The binder covers a patch of strands and loops on a MoeA C-terminal domain-containing protein from Euteleostomi. This surface offers basic side chains, acidic side chains, exposed backbone and a hydrophobic cluster.

The target sequence is: MQGILDPRPTIIKARLSCDVKLDPRPEYHRCILTWHHQEPLPWAQSTGNQMSSRLMSMRSANGLLMLPPKTEQYVELHKGEVVDVMVIGRL

The binder is a nanobody (VHH), which starts as: EVQLVESGGGLVQAGGSLRLSCAASGFTISDSENYWYRQAPGKEREWVAAISSDGNTGYADSVKGRFTISRDNSKNTVYLQMNSLKPEDTAVYYCNVKIKRSIWDPSRYWGQGTQVTVSS

Predicted starting complex, target first:
């Protein structure tokens, strides 16, 4: 039996913990995935843009929130919304 | 053409129940992410409940155990069953749907809202 490993990133669904404004370009934001008792989806809390100079700890991030580009009718993601997160750390 | 029509709002005494409906047309509701949000006068809109295309549900802490979101695919309709209503539940309730063709190409639609008033 031979295991063939696929290096494709793991993408999971999560629930957004706070509103996030979108950029005209697609973006990835570091986030912290947290599972709560008896909830099927984790919460994703954005810690900011990967290139940001903010003081939030980047070593605690375990995901990349995948943000679609802004459009005229879709300018932000809302709390509670199901979003896609690329897993980048040990869960 | 995507349309969302909310109904079922009204005036109810505290402790009572209401069932909101959101009838969808122009898409298949089982393929979408469905949400209820609410907004009281002078306050920001807040998330209430969600049901994913996979059937997973989620609720704001303020409504857990009292509200239930559900979906009837045969009627292309999302419901919000609201029990043990409190005056602080008074708001306009909005149905919202997100449809994704891909992670990078979502669309969002809102209903017009239905008023819920809970008297003390």
């Amino acid at each position: 039996m031979q295991g063939i490993l696929d290096p494709r990133p793991t993408i999971i669904k999560a629930r957004l913990s706070c509103d996030v404004k979108l950029d005209p370009r697609p973006e990835y934001h570091r986030c912290i995935l947290t599972w709560h008792h008896q909830e099927p989806l984790p919460w994703a809390q954005s810690t900011g843009n990967q290139m940001s100079s903010r003081l939030m700890s980047m070593r605690s991030a375990n995901g990349l929130l995948m943000l679609p580009p802004k459009t005229e009718q879709y300018v932000e993601l809302h709390k509670g919304e199901v979003v896609d997160v690329m897993v980048i750390g040990r869960l | 053409e995507v349309q969302l029509v909310e109904s079922g709002g009204g005036l109810v005494q505290a402790g009572g129940s209401l069932r909101l409906s959101c009838a969808a047309s122009g898409f298949t509701i089982s393929d979408s992410e469905n949400y209820w949000y609410r907004q009281a006068p002078g306050k920001e809109r807040e998330w209430v409940a969600a049901i994913s295309s996979d059937g997973n549900t989620g609720y704001a802490d303020s409504v857990k155990g009292r509200f239930t979101i559900s979906r009837d695919n045969s009627k292309n309709t999302v419901y919000l069953q609201m029990n043990s209503l409190k005056p602080e539940d008074t708001a306009v309730y909005y149905c919202n749907v997100k449809i994704k063709r891909s992670i990078w190409d979502p669309s969002r639609y809102w209903g017009q809202g239905t008023q819920v008033t809970v008297s003390s």

Numbering is sequential along each chain. Structures and outcomes alike are computed rather than measured, with each change's effect inferred from a predicted interface. Every mutant is built from and compared with the parent sequence, meaning the best design so far.

## Mutant 1: position 33

We change E to N at position 33 in CDR1, where glutamate forms a salt bridge with target K13. Judged against the parent sequence, the predicted hold is far looser. No reliable binding pose emerges, perhaps because asparagine lacks glutamate's reach and charge. E33 stays.

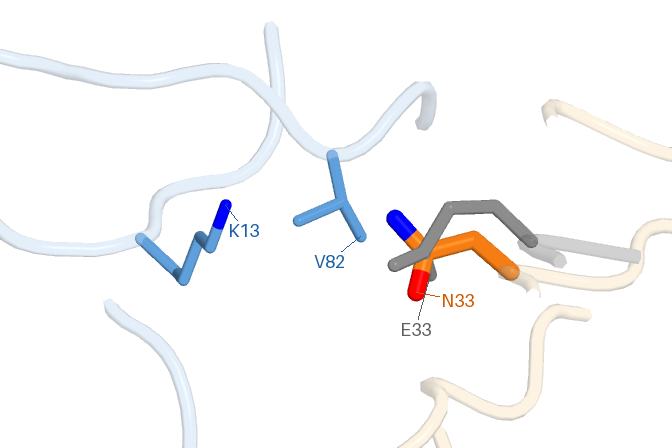
E to N at position 33 beside target K13 and V82, with the old side chain gray, the new orange and target residues blue. Each close-up shows one of several predicted models, with close polar atoms joined by dashes; some don't hold up in repeat predictions, and the text doesn't count them.

## Mutant 2: positions 52 and 108

This mutant pairs S to D at position 52 (CDR2) with R to K at position 108 (CDR3). Serine has no stable contact, while arginine engages target Y74, E76, H78 and E81. Predicted affinity is higher, and both changes carry forward.

K108 keeps those four partners, and D52 bridges to target K13 as binder E33 lets go of it. The new charge pairing may help, but neither change is tested alone.

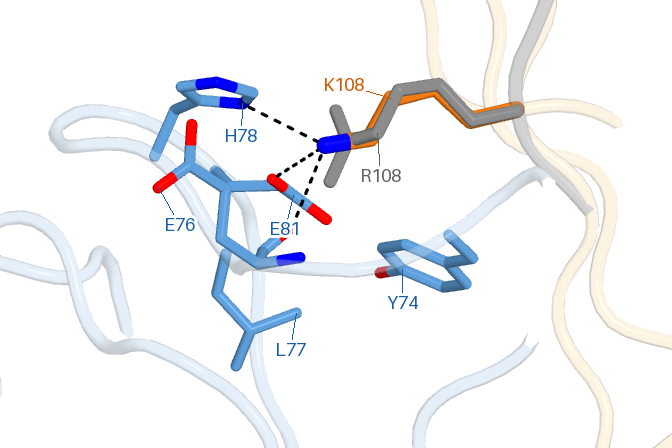
R to K at position 108, with target Y74, E76, H78 and E81.

## Mutant 3: positions 33 and 57

Next come E to I at position 33, which now rests against target V82, and T to Y at position 57 (CDR2), which grazes target R15 and P40. Should both be adopted, the target is expected to be held far more weakly. The binder cannot be placed confidently, so contacts offer no explanation. Neither change is kept.

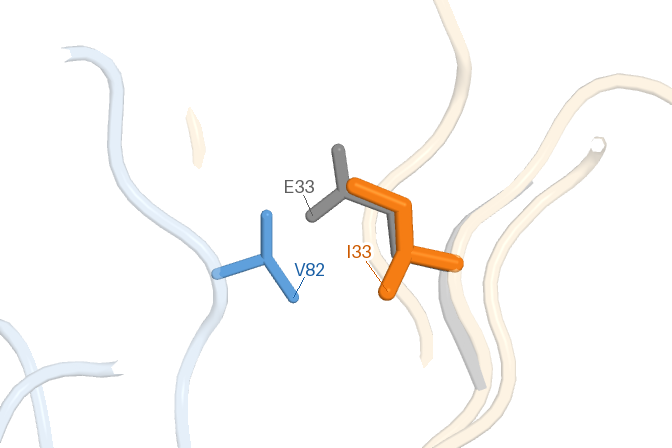
E to I at position 33 near target V82, overlaid on the parent's pose.

## Mutant 4: positions 53 and 98

We change S to Y at position 53 (CDR2) and K to H at position 98 (CDR3). Serine hydrogen-bonds to target K13. Lysine bridges to target E81 and hydrogen-bonds to Y74 and the V82 backbone.

The modelled hold is far looser, with no dependable pose, and the parent sequence stands. Tyrosine may crowd its site, or the shorter, mostly neutral histidine may fail to replace lysine's bonds.

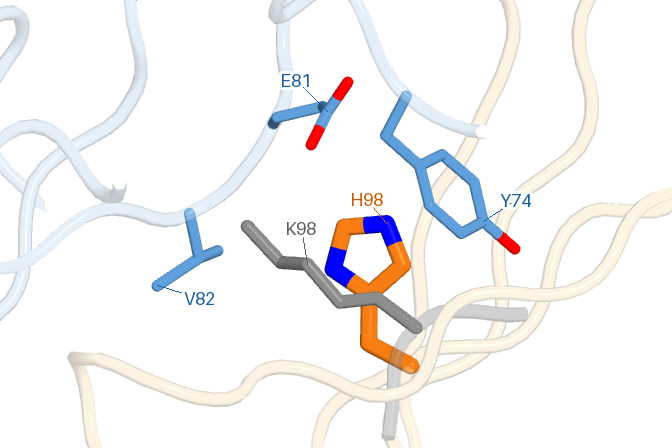
K to H at position 98, with target Y74, E81 and V82.

## Mutant 5: positions 56 and 57

In CDR2, N to L at position 56 accompanies T to Y at position 57. Asparagine lies against target P40, and threonine brushes R15 and P40. Predicted affinity is similar, so neither is kept.

Leucine touches target P40 and L41, tyrosine only skims R15, and binder E33 leaves target V82. Tolerance of tyrosine here suggests that isoleucine caused mutant 3's decline.

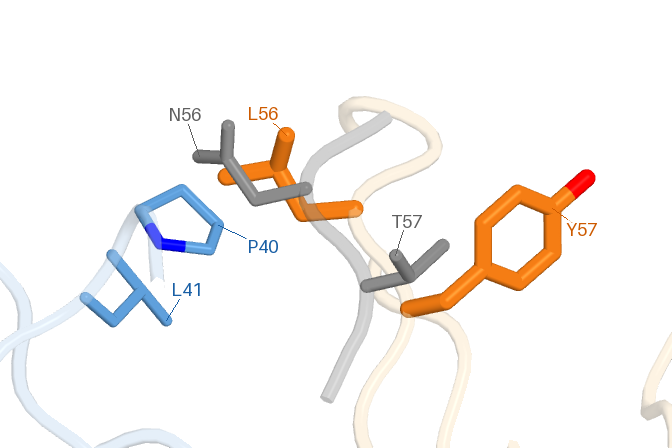
N to L at position 56 and T to Y at position 57, with target P40 and L41.

## Mutant 6: positions 103 and 107

Within CDR3, we change I to L at position 103, which contacts target I11, M66 and D84, and S to D at position 107, which has no lasting partner. With both, the target is predicted to be held far more weakly, and they are dropped.

Leucine misses target I11, binder K98 loses its packing against target Y74, and aspartate finds no partner. Altered branching or added negative charge near an acidic surface could be responsible.

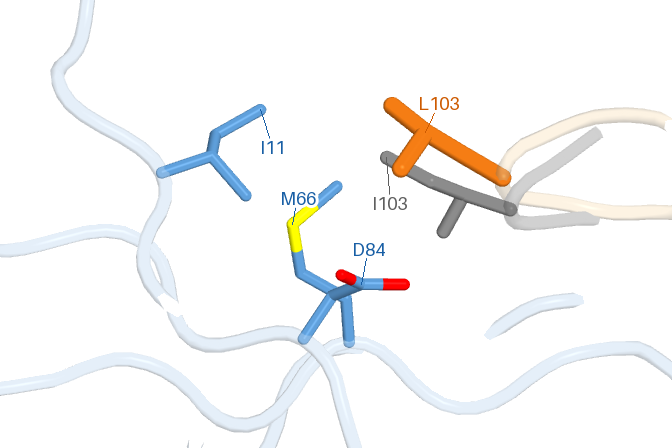
I to L at position 103, with target I11, M66 and D84.

## Mutant 7: positions 98 and 107

Now K to H at position 98 joins S to D at position 107. Lysine engages target Y74, E81 and V82, while serine has no regular contact. The computed hold is far looser, and the parent sequence remains.

The pose is uncertain. Both changes make CDR3 less positive, which plausibly suits its acidic partners poorly, although their effects cannot be separated.

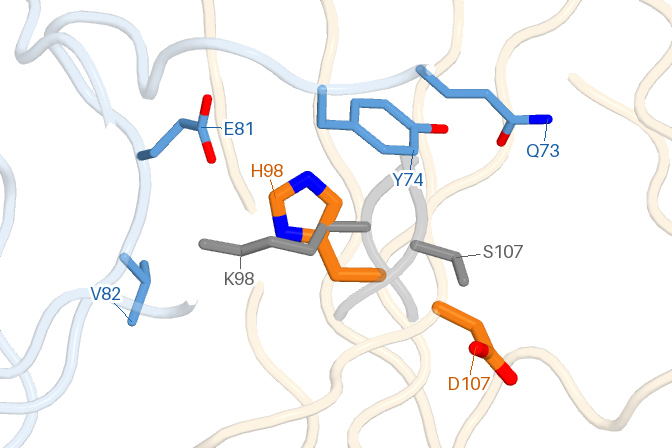
K to H at position 98 and S to D at position 107, with target Q73, Y74, E81 and V82.

## Mutant 8: position 100

We change K to Y at position 100, a CDR3 residue salt-bridged to target D84. Predicted affinity is lower, so lysine stays.

Tyrosine merely grazes target V82 and D84. Binder D52 also loses its bridge to target K13, and binder K98 its packing on target Y74. A neutral ring apparently cannot replace the charge pair.

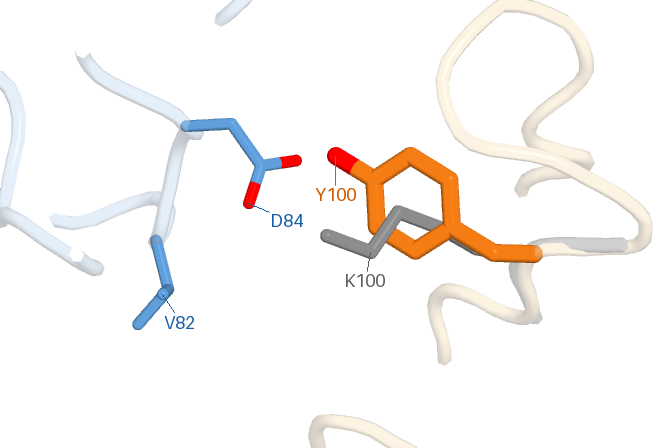
K to Y at position 100, with target V82 and D84.

## Mutant 9: position 50

The change is A to G at position 50 in CDR2, where alanine lightly touches target R15 and G80. With glycine, the target is expected to be held more tightly, and this becomes the parent sequence.

The backbones of binder G50 and N56 now hydrogen-bond to target R15. Removing a methyl group probably lets that arginine approach the main chain.

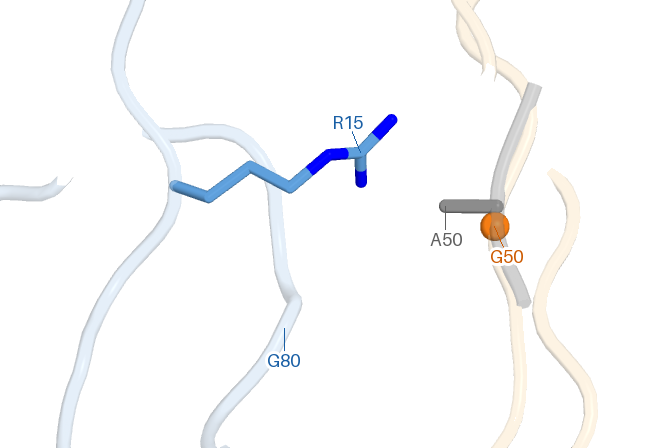
A to G at position 50, with target R15 and G80.

## Mutant 10: position 108

We change K to S at position 108, where lysine contacts target Y74, E76, H78 and E81. The predicted hold is neither firmer nor looser, and lysine is retained.

Serine touches only target Y74. Lysine's polar bonds may barely repay the cost of shedding water.

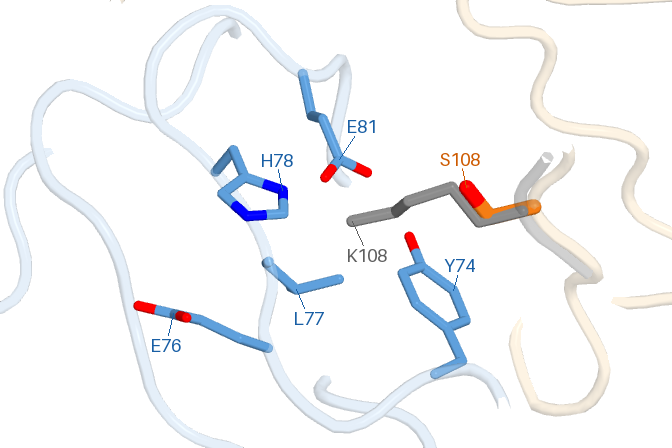
K to S at position 108, with target Y74, E76, H78 and E81.

## Mutant 11: position 35

Consider Y to F at position 35 in CDR1. Tyrosine lies against target G80 and E81 and hydrogen-bonds to the V82 backbone. Predicted affinity is lower, and the change is discarded.

Phenylalanine contacts all three but lacks the hydroxyl. Its ring probably covers a polar backbone group without offering it a partner.

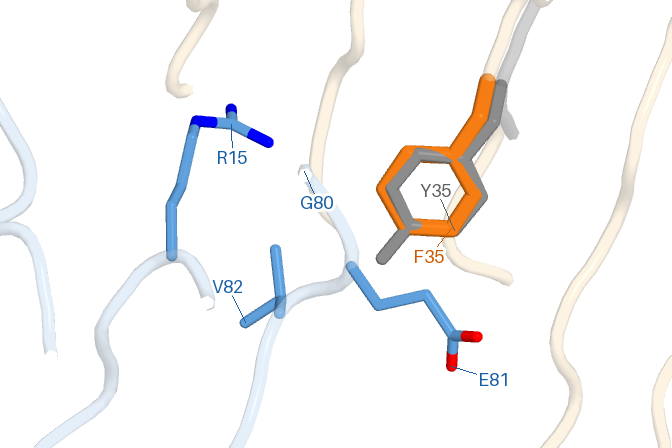
Y to F at position 35, with target R15, G80, E81 and V82.

## Mutant 12: positions 35 and 106

We combine Y to A at position 35 with P to K at position 106 (CDR3). Tyrosine engages target G80, E81 and V82, and proline rests on P68 and Y74. Should both be adopted, the target is predicted to be held more tightly. Both carry forward.

Alanine makes no stable contact, but binder E33 takes over the hydrogen bond to the target's V82 backbone, perhaps using the vacated space. K106 touches target Y74 and bridges to D84. Either change could supply the gain.

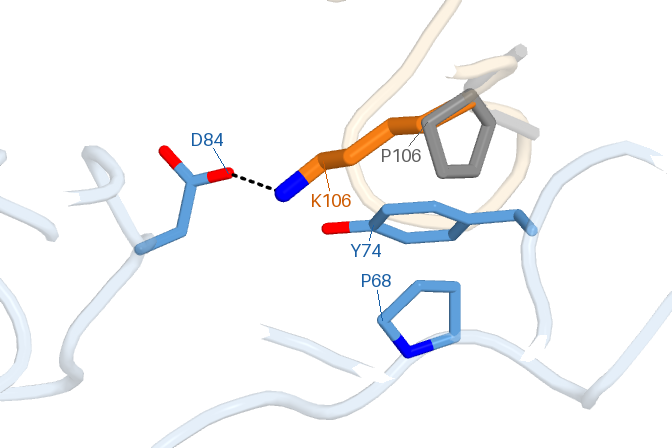
P to K at position 106, with target P68, Y74 and D84.

## Mutant 13: position 54

We change D to Y at position 54, a CDR2 residue salt-bridged to target K13. Against the parent sequence, the modelled hold is looser, so aspartate stays.

Tyrosine leans on target K13, and binder N56 loses contact with target L41. Packing seems a poor substitute for complementary charge here.

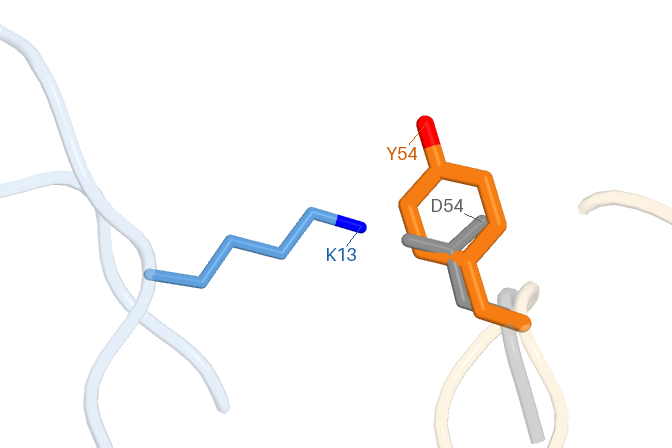
D to Y at position 54, with target K13.

## Mutant 14: positions 50 and 108

Here G to A at position 50 accompanies K to S at position 108. Glycine's backbone bonds to target R15, while lysine engages Q73, Y74, E76, H78 and E81. Predicted affinity is lower, and neither is kept.

Alanine loses the backbone bond, serine retains only target Y74, and binder K106 switches from target D84 to E81. Mutants 9 and 10 point toward alanine as the cause, though they had different parents.

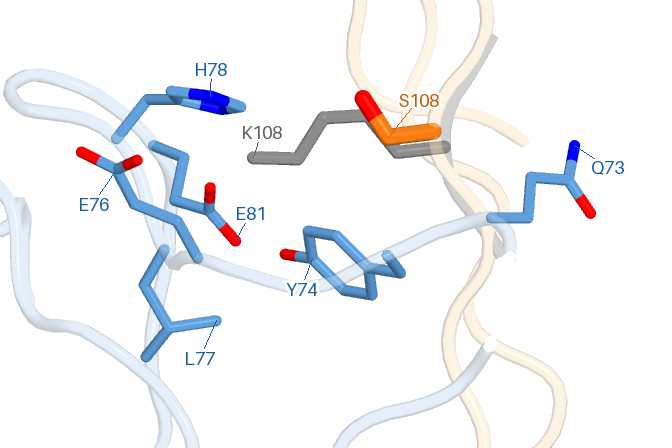
K to S at position 108, with target Q73, Y74, E76, H78 and E81.

## Mutant 15: position 58

We change G to W at position 58 in CDR2, where glycine just reaches target R15. With tryptophan, the target is expected to be held far more weakly, so glycine stays.

Tryptophan contacts target R15 and hydrogen-bonds to the G80 backbone. However, binder W47 loses target R15 and W43, and binder Y37 loses its bond to target K79. The bulky ring probably displaces these framework contacts.

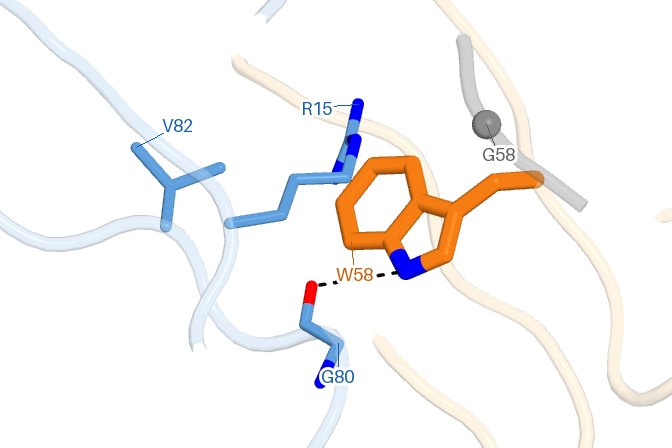
G to W at position 58, with target R15, G80 and V82.

## Mutant 16: positions 54 and 103

We pair D to L at position 54 with I to F at position 103. Aspartate bridges to target K13, and isoleucine contacts I11, M66 and D84. The predicted hold is looser, and the parent sequence stands.

Leucine finds no partner, while phenylalanine keeps target M66 but shifts toward P26, L67 and P68. Binder D52 and K98 also lose their salt bridges. Lost charge, a rearranged CDR3 or both may be responsible.

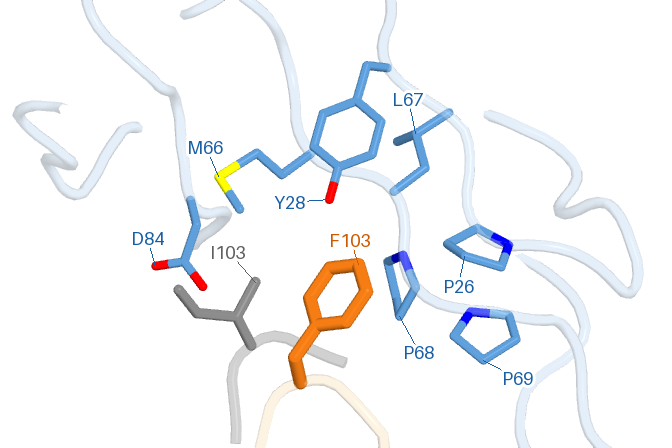
I to F at position 103, with target P26, M66, L67, P68 and D84.

## What this target wants

The best design is mutant 12, which accumulates A35, G50, D52, K106 and K108. Its interface is confidently modelled, and it is predicted to bind far better than the starting nanobody.

Its sequence is: EVQLVESGGGLVQAGGSLRLSCAASGFTISDSENAWYRQAPGKEREWVAGIDSDGNTGYADSVKGRFTISRDNSKNTVYLQMNSLKPEDTAVYYCNVKIKRSIWDKSKYWGQGTQVTVSS

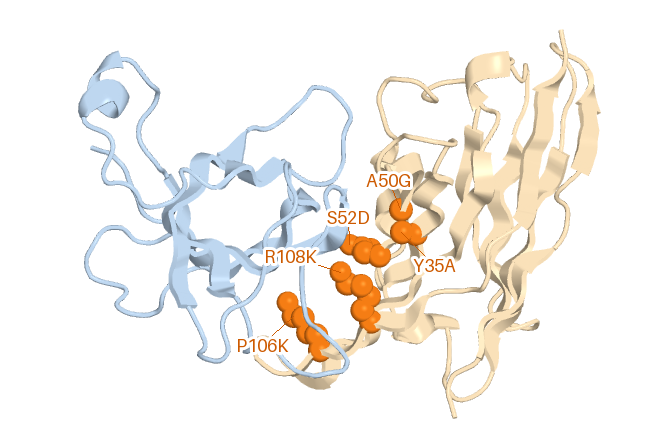
The final complex, with the target pale blue, the binder pale orange and side chains that differ from the start as orange spheres.

The predictions favor matching charges locally: acidic binder residues at 52 and 54 facing target K13, and lysines at 98, 100 and 106 facing target E81 and D84. Position 108 appears more forgiving. Hydrophobic binder I103 and W104 cover the cluster around target M66, while framework Y37 and W47 supply aromatic contacts to target H78 and W43.

They also favor glycine at binder positions 50 and 58, leaving room around target R15, and glutamate at 33, which can bond to the target's V82 backbone. They disfavor trading the charges at 54 or 100 for rings, covering polar backbone without a hydrogen-bond partner, and adding bulk that gains contacts at its neighbors' expense.